How do you bind a surface that is both greasy and charged? At this site on a DUF3168 domain-containing protein from Sphingobium, aromatic and aliphatic side chains lie among acidic ones, and covering a charge without giving it a partner is costly. Our binder was a nanobody, and both chains are numbered sequentially. Every structure and binding effect here, however plausible, was computed rather than measured.

The target: MIHHAAPIGRPGPGLPARRSADPLPQLLRQLAARAGDACLFDHVASRPWCSAMFQGRRHAITLRLEGADTGARADALTTGLPDMEWSLSGHFVADMVVDERLDRADGVTLILSALTIEDW

The starting nanobody, our first lead: QVKLQQSGGGLVQPGGSLRLSCAASESVSGLNIMGWYRQAPGNQRELVATIIKGDRTRYADSVKGRFTISRDNAKNTVYLQMNNLEPGDTAVYYCNLEPIGRHPPDPDYWGQGTQVTVSS

Structure prediction before any mutation:
Amino acid sequence: MIHHAAPIGRPGPGLPARRSADPLPQLLRQLAARAGDACLFDHVASRPWCSAMFQGRRHAITLRLEGADTGARADALTTGLPDMEWSLSGHFVADMVVDERLDRADGVTLILSALTIEDW
Amino acid sequence: QVKLQQSGGGLVQPGGSLRLSCAASESVSGLNIMGWYRQAPGNQRELVATIIKGDRTRYADSVKGRFTISRDNAKNTVYLQMNNLEPGDTAVYYCNLEPIGRHPPDPDYWGQGTQVTVSS
Repeated sequence: MIHHAAPIGRPGPGLPARRSADPLPQLLRQLAARAGDACLFDHVASRPWCSAMFQGRRHAITLRLEGADTGARADALTTGLPDMEWSLSGHFVADMVVDERLDRADGVTLILSALTIEDW
Repeated sequence: QVKLQQSGGGLVQPGGSLRLSCAASESVSGLNIMGWYRQAPGNQRELVATIIKGDRTRYADSVKGRFTISRDNAKNTVYLQMNNLEPGDTAVYYCNLEPIGRHPPDPDYWGQGTQVTVSS
């Protein structure tokens, strides 16, 4: 082939083109699905984390439940949280805990910590 | 404070097998990474294998396919099954526990060391 029409930067057929999906949006979607309607994320932050053979991120997530039955919905969301299974592409949830729960008249706020680790 | 008690090891011929054990003196609450390191004379301590939640494991390239790390949470014990041993595996093996909770300045815990010698 003497001429090239392909754009610069496009991966070639022989190269591994593995792109790691961001674990945080995936995790937030699954949290929202478990929380039901009227769920807001007031604060979300991530920072890098590593160990000798593991790399990942620590996440701080502030989740607010509004609407009906927020106490019961919070209970359902958080019961067994550290043992829940999560379906993340290219990652797994190594830890998920409730740092704080704030019950107020207009809803429940949950402050959560998560550790996601790149899965091989 | 957690103490790590190692057992196993010894002298074995090339091609042989050994199983190392490392028992924690008490149940370690929270998330941790356990693993095995080794140090041959004149060398730096190197990582051999690690295990984290969900029995996810990582191995040094030099031991892949020959060594298997596992844990028994009921016994607070981690194991290293070493098969097809080679003279280059000769080293003192150390068990390590790395606490990876939400406040990570906690120091690692180390076992006392176990000699493994592979010679004809």

## Candidate 1

We began with I to T at position 33 and R to T at position 58. The model suggested that these left affinity far lower than before. In CDR1, I33 had rested against target W49 and F54. In CDR2, R58 had lain along target M53, F54 and W120 and hydrogen-bonded to the backbone of E118. No reliable pose emerged, and threonine was probably too short or polar for one or both jobs.

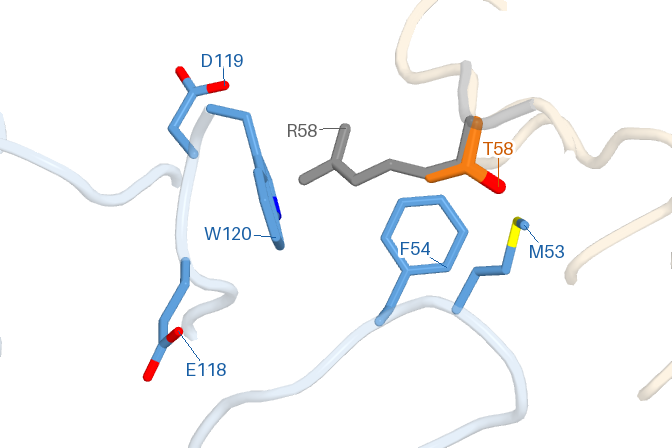
R to T at position 58, superposed on the earlier pose, with the old side chain gray, the new orange, and target M53, F54, E118, D119 and W120 blue. The close-ups each come from a single predicted structure, whose polar contacts are dashed; the text goes by what most predictions agree on, which may be fewer bonds.

## Candidate 2

With R to S at position 56 and I to L at position 100, the binder was expected to underperform the current lead. R56 had touched target F92 and formed a salt bridge with D119, which serine cannot do. I100, in CDR3, had contacted target W49 and hydrogen-bonded through its backbone to target R58. The model could not place this variant confidently.

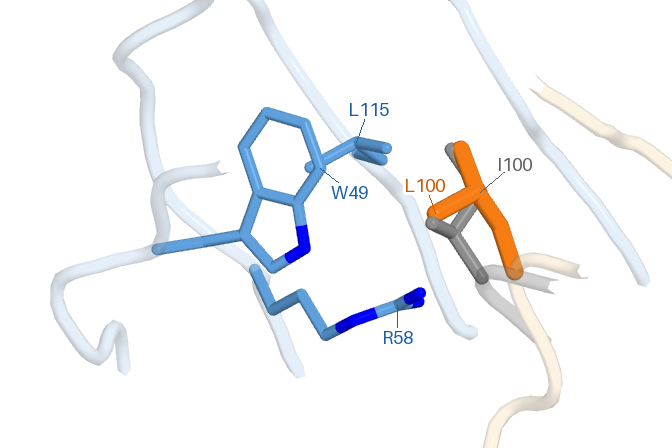
I to L at position 100, with target W49, R58 and L115.

## Candidate 3

Next came I to T at position 33 with R to G at position 56. Predicted affinity decreased sharply. The pose was uncertain, but glycine left nothing to reach target F92 or D119, and threonine offered less nonpolar surface to W49 and F54.

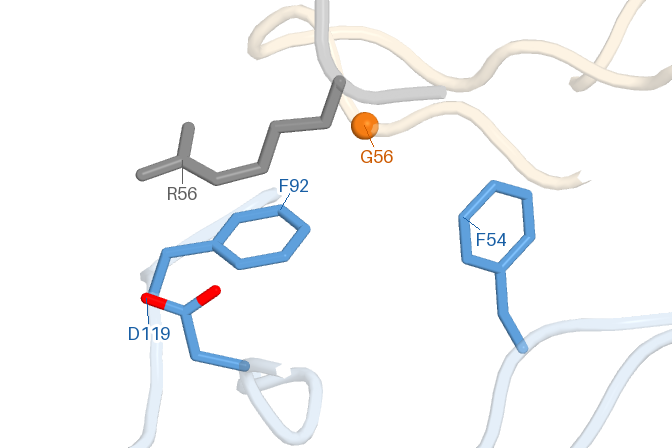
R to G at position 56, with target F54, F92 and D119.

## Candidate 4

Introduced together, R to H at position 56 and R to T at position 58 gave a severely compromised predicted affinity. No dependable structure resulted. Both replacements were shorter and largely uncharged, so the links to target D119 and the E118 backbone were plausibly out of reach.

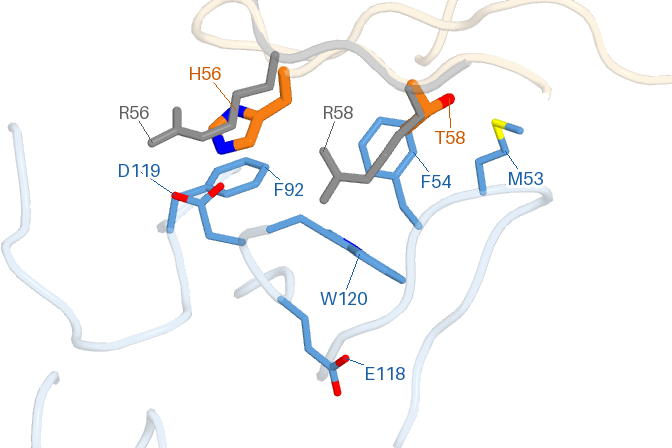
R to H at position 56 and R to T at position 58, superposed on the earlier pose, with target M53, F54, F92, E118, D119 and W120.

## Candidate 5

With L to H at position 31 and R to M at position 56, modelled binding worsened. L31 had sat against target A94 and D95, and histidine was more polar. Methionine kept much of arginine's length but had no charge for target D119. Without a trustworthy pose, either could have been responsible.

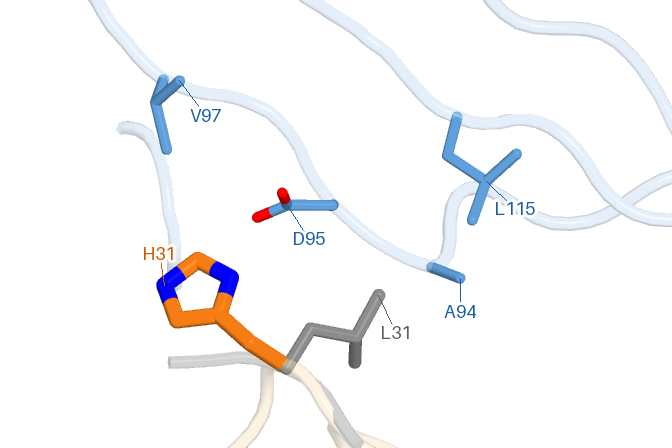
L to H at position 31, with target A94, D95, V97 and L115.

## Candidate 6

Here we had D to N at position 106 and P to I at position 107. The model put affinity higher than before. Neither CDR3 position touched the target steadily, before or after, and binder K53 lost its hydrogen bond to the target's P82 backbone, so the contacts did not explain the gain. Removing a negative charge near an acidic site, or freeing the loop, may have helped. Both mutations entered the current lead.

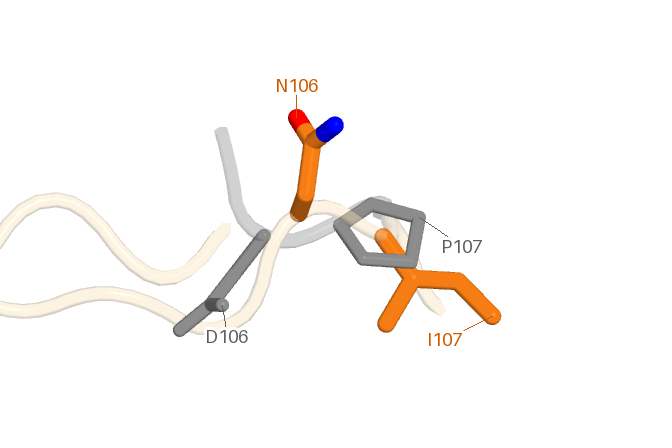
D to N at position 106 and P to I at position 107, with no target residue close enough to draw.

## Candidate 7

Carrying T to K at position 50 and R to S at position 58, the binder was predicted to fall far behind the current lead. K50 touched target F54, as threonine had. S58 still met target M53 and F54 but lost W120 and the E118 backbone, suggesting that arginine's reach mattered, though a lysine beside an aromatic ring may also have cost something.

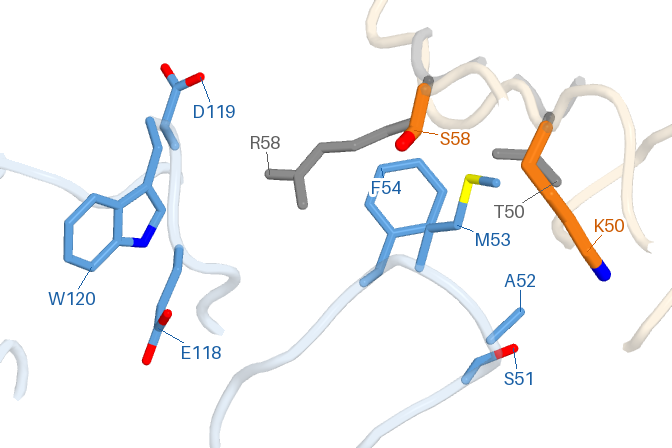
T to K at position 50 and R to S at position 58, with target S51, A52, M53, F54, E118, D119 and W120.

## Candidate 8

This variant combined K to F at position 53 with R to Y at position 102. Its computed affinity dropped steeply. K53 had touched target A94 and hydrogen-bonded to the V93 backbone. R102 had lain on target V97, paired with D99 and hydrogen-bonded to S113. The binding mode was unresolved, but neither ring could supply the lost positive charge.

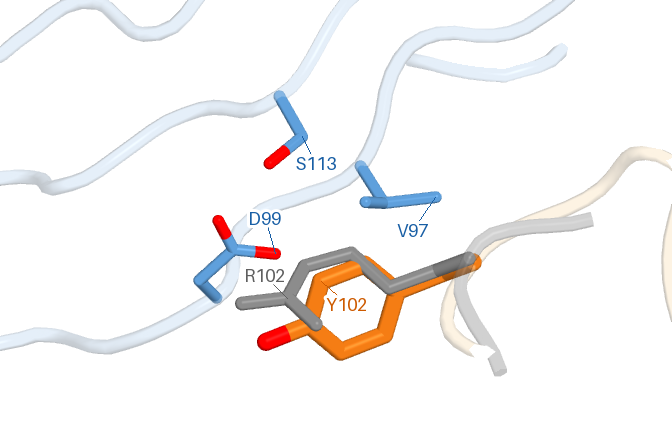
R to Y at position 102, with target V97, D99 and S113.

## Candidate 9

Introducing R to F at position 56 and R to G at position 102 badly compromised predicted affinity. In the current lead, R56 touched target W120 as well as F92. Phenylalanine might have suited those rings, but the pair removed the partners of target D119 and D99, and no convincing pose was found.

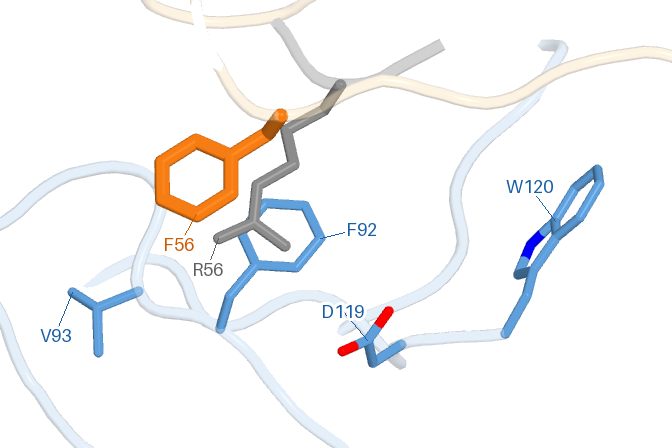
R to F at position 56, with target F92, V93, D119 and W120.

## Candidate 10

With R to N at position 56 and I to D at position 100, predicted binding weakened. N56 traded the salt bridge and aromatic contacts for a hydrogen bond to the target's V93 backbone, while D100 let go of target W49 and R58. The pose shifted, bringing framework Y37 onto target M53 and framework L47 onto target F54 and W120, apparently without making up the loss.

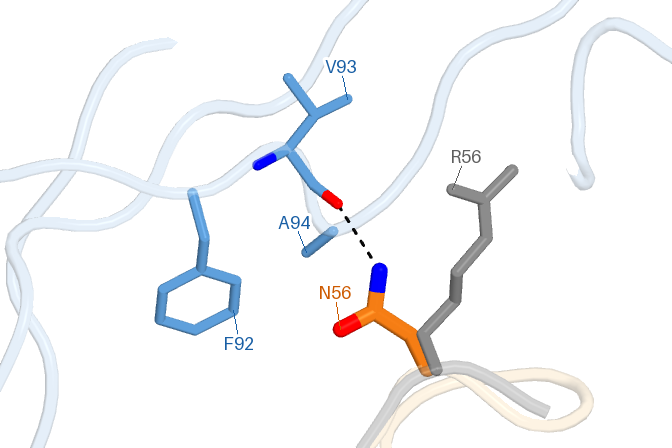
R to N at position 56, with the old binder superposed on the new pose, and target F92, V93 and A94.

## Candidate 11

Then came R to H at position 56 with G to L at position 101, which the model suggested lowered affinity. H56 kept target F92 but lost W120 and D119. L101 took over from I100 the backbone hydrogen bond to target R58, and binder E98 lost its bond to target S51. Touching F92 alone seemed a poor substitute for arginine's contacts.

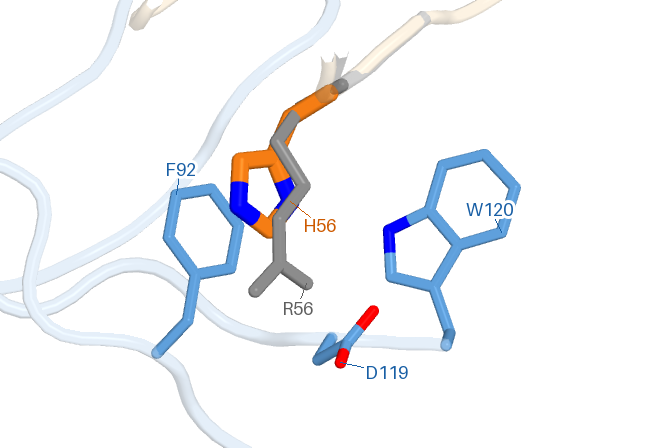
R to H at position 56, with target F92, D119 and W120.

## Candidate 12

Given R to L at position 56 and G to K at position 101, the binder was expected to trail the current lead badly. Leucine nestled against target F54, F92 and I117 but gave up W120 and the D119 salt bridge. K101, where glycine had only grazed the target, made a backbone hydrogen bond to target R58 in place of I100. The new nonpolar contacts apparently did not repay the losses.

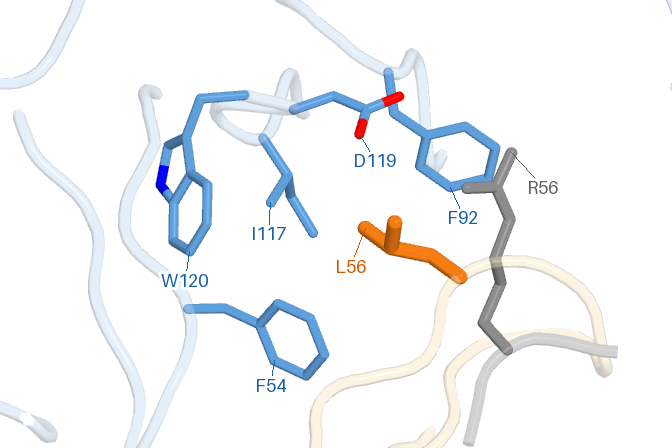
R to L at position 56, with target F54, F92, I117, D119 and W120.

## Candidate 13

For R to F at position 56 with R to Y at position 58, modelled affinity decreased greatly. No pose was credible. Rings facing target F54, F92 and W120 might sound attractive, but they lack arginine's flexibility and its charged tip, which had engaged this surface around D119.

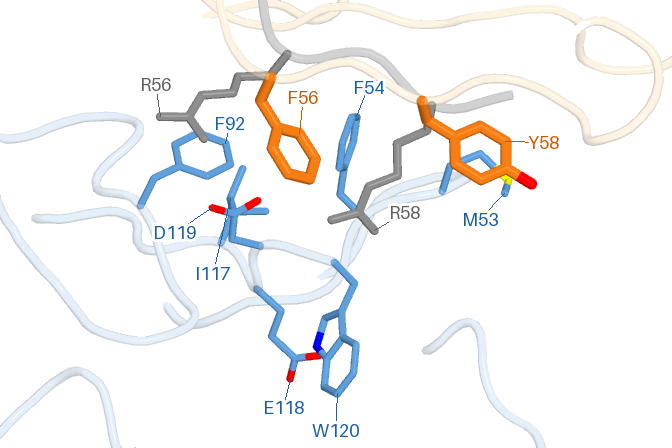
R to F at position 56 and R to Y at position 58, with target M53, F54, F92, I117, E118, D119 and W120.

## Candidate 14

Together, K to R at position 53 and R to K at position 56 reduced predicted affinity. R53 kept lysine's contacts and added target F92. K56 retained F92 and the D119 salt bridge but lost W120. Charge alone was therefore not the whole story, and arginine's broad, flat tip may have mattered at position 56.

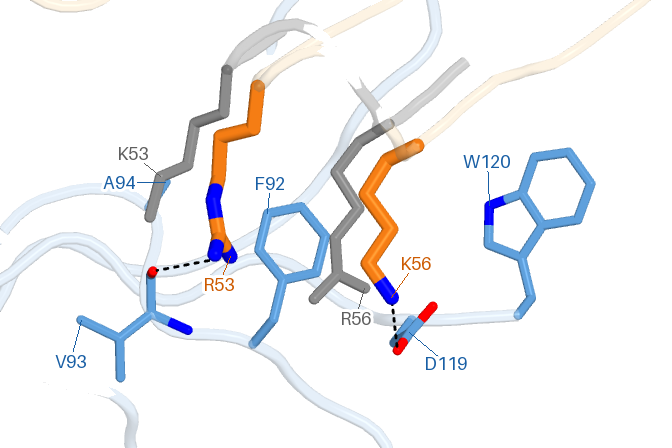
K to R at position 53 and R to K at position 56, with target F92, V93, A94, D119 and W120.

## Candidate 15

With K to R at position 53 and G to F at position 54, predicted binding improved. R53 hydrogen-bonded to the target's A94 backbone instead of V93 and gained a salt bridge with D95. Where glycine had made no lasting contact, the new ring lay against target D83 and F92. Charge pairing and added surface plausibly both contributed, and both mutations joined the current lead.

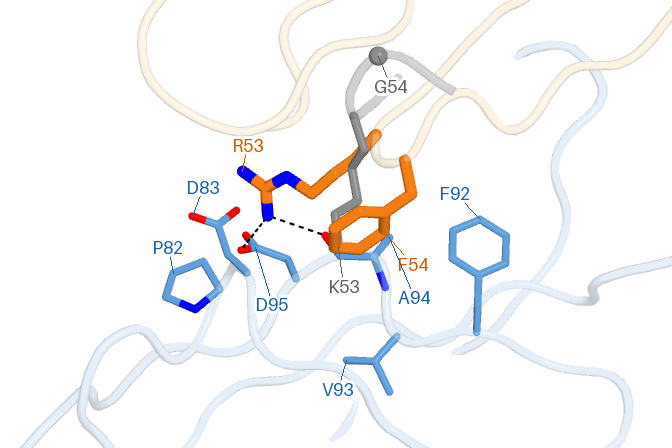
K to R at position 53 and G to F at position 54, with target P82, D83, F92, V93, A94 and D95.

## Candidate 16

For Y to I at position 59 with I to D at position 100, the model left affinity about where it was. Position 59 only brushed target M53 either way. D100 lost target W49, and binder I33 lost S51, A52 and F54. Perhaps in compensation, binder L31 picked up target W49 and L115, and R53 paired with target D83. We kept the current lead.

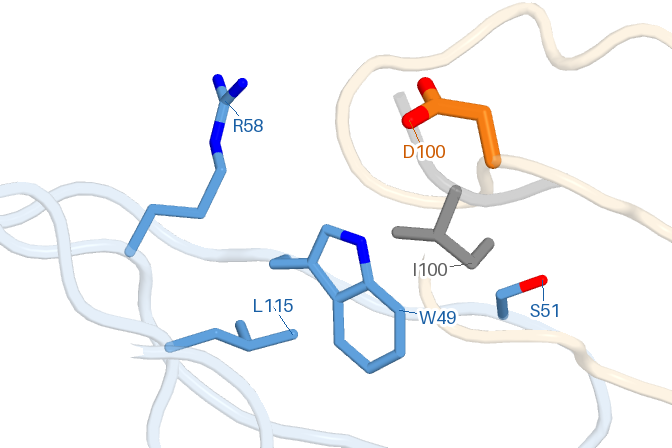
I to D at position 100, with target W49, S51, R58 and L115.

## Candidate 17

With T to H at position 50 and I to N at position 52, the binder was predicted to underperform the current lead. Both original residues had touched target F54. H50 kept it and added W120, while N52 moved to F92 and W120. The pose shifted, and binder I33 and L47 left target A52. A polar amide may have suited this aromatic patch less well than isoleucine.

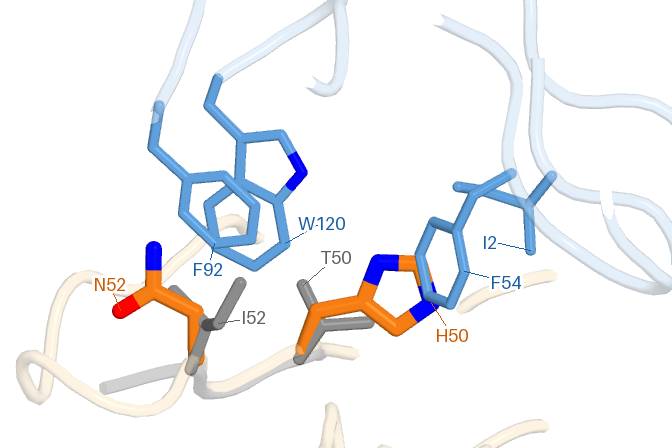
T to H at position 50 and I to N at position 52, with the old binder superposed on the new pose, and target I2, F54, F92 and W120.

## Candidate 18

With S to P at position 29 and P to Q at position 99, the variant's computed affinity increased. Neither position held a steady contact before or after. Elsewhere, binder I52 gained target F92, R53 settled against P82, and binder R58 hydrogen-bonded to the M53 backbone. Changed flexibility in CDR1 and CDR3 may have seated the binder better. Both mutations were carried forward.

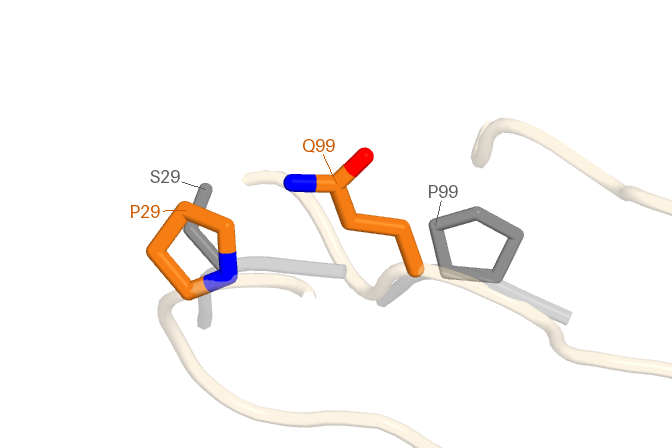
S to P at position 29 and P to Q at position 99, with no target residue near enough to draw.

## Candidate 19

Introducing R to M at position 53 and R to L at position 56 gave a heavily compromised predicted affinity. Binder M53 merely touched target A94, without arginine's bonds to the P82 and A94 backbones or its salt bridge with D95. L56 again met target F54, F92 and I117 but lost D119. Nonpolar contact seemed unable to replace those charge pairs.

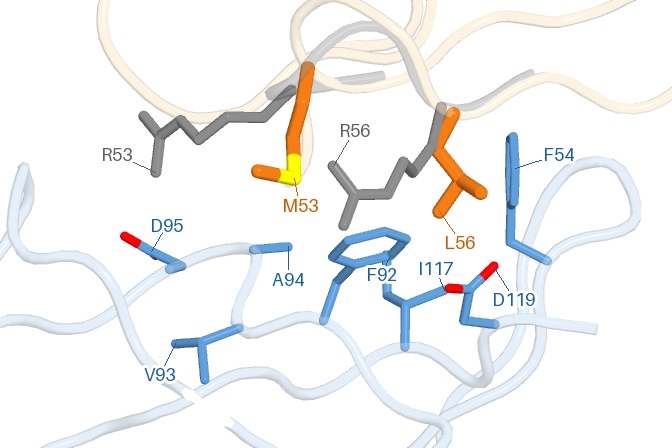
R to M at position 53 and R to L at position 56, with target F54, F92, V93, A94, D95, I117 and D119.

## What this target wants

The best design was candidate 18, predicted to bind far better than the start, with a confidently modelled interface. It carried the mutations from candidates 6, 15 and 18.

Its sequence: QVKLQQSGGGLVQPGGSLRLSCAASESVPGLNIMGWYRQAPGNQRELVATIIRFDRTRYADSVKGRFTISRDNAKNTVYLQMNNLEPGDTAVYYCNLEQIGRHPPNIDYWGQGTQVTVSS

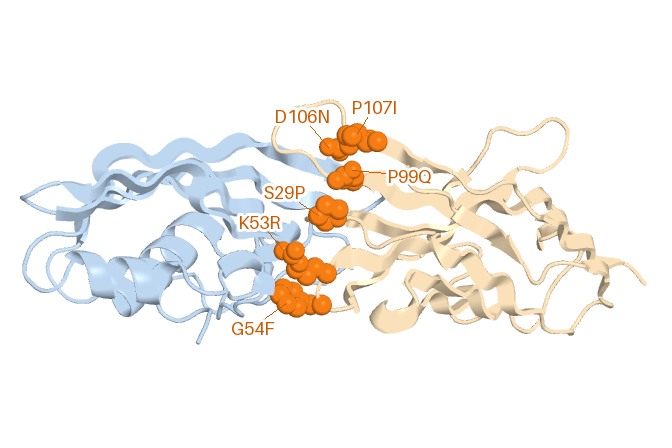
The whole final complex, with the target pale blue, the binder pale orange, and side chains that differ from the start as orange spheres.

The predictions favored a nonpolar center bordered by arginines. Binder I33, L47, T50 and I52 covered the target's A52, M53 and F54, while L31 met A94 and the binder's new F54 reached F92. Around them, R53 paired with target D95, R56 with D119, and R102 with D99, while binder R58 spanned target M53, F54 and W120 and bonded to the backbone. In CDR3, E98 and the G101 backbone added hydrogen bonds, and I100 appeared negotiable.

Because mutations came in pairs, individual credit remained an inference. Still, the predictions favored keeping arginine at positions 56 and 58, since every candidate replacing either fared worse, and avoiding uncharged residues at 53 and 102 or polar ones at 33 and 52. They also favored exploring loop positions beside the interface, where a modelled gain did not require the mutated residue to touch the target.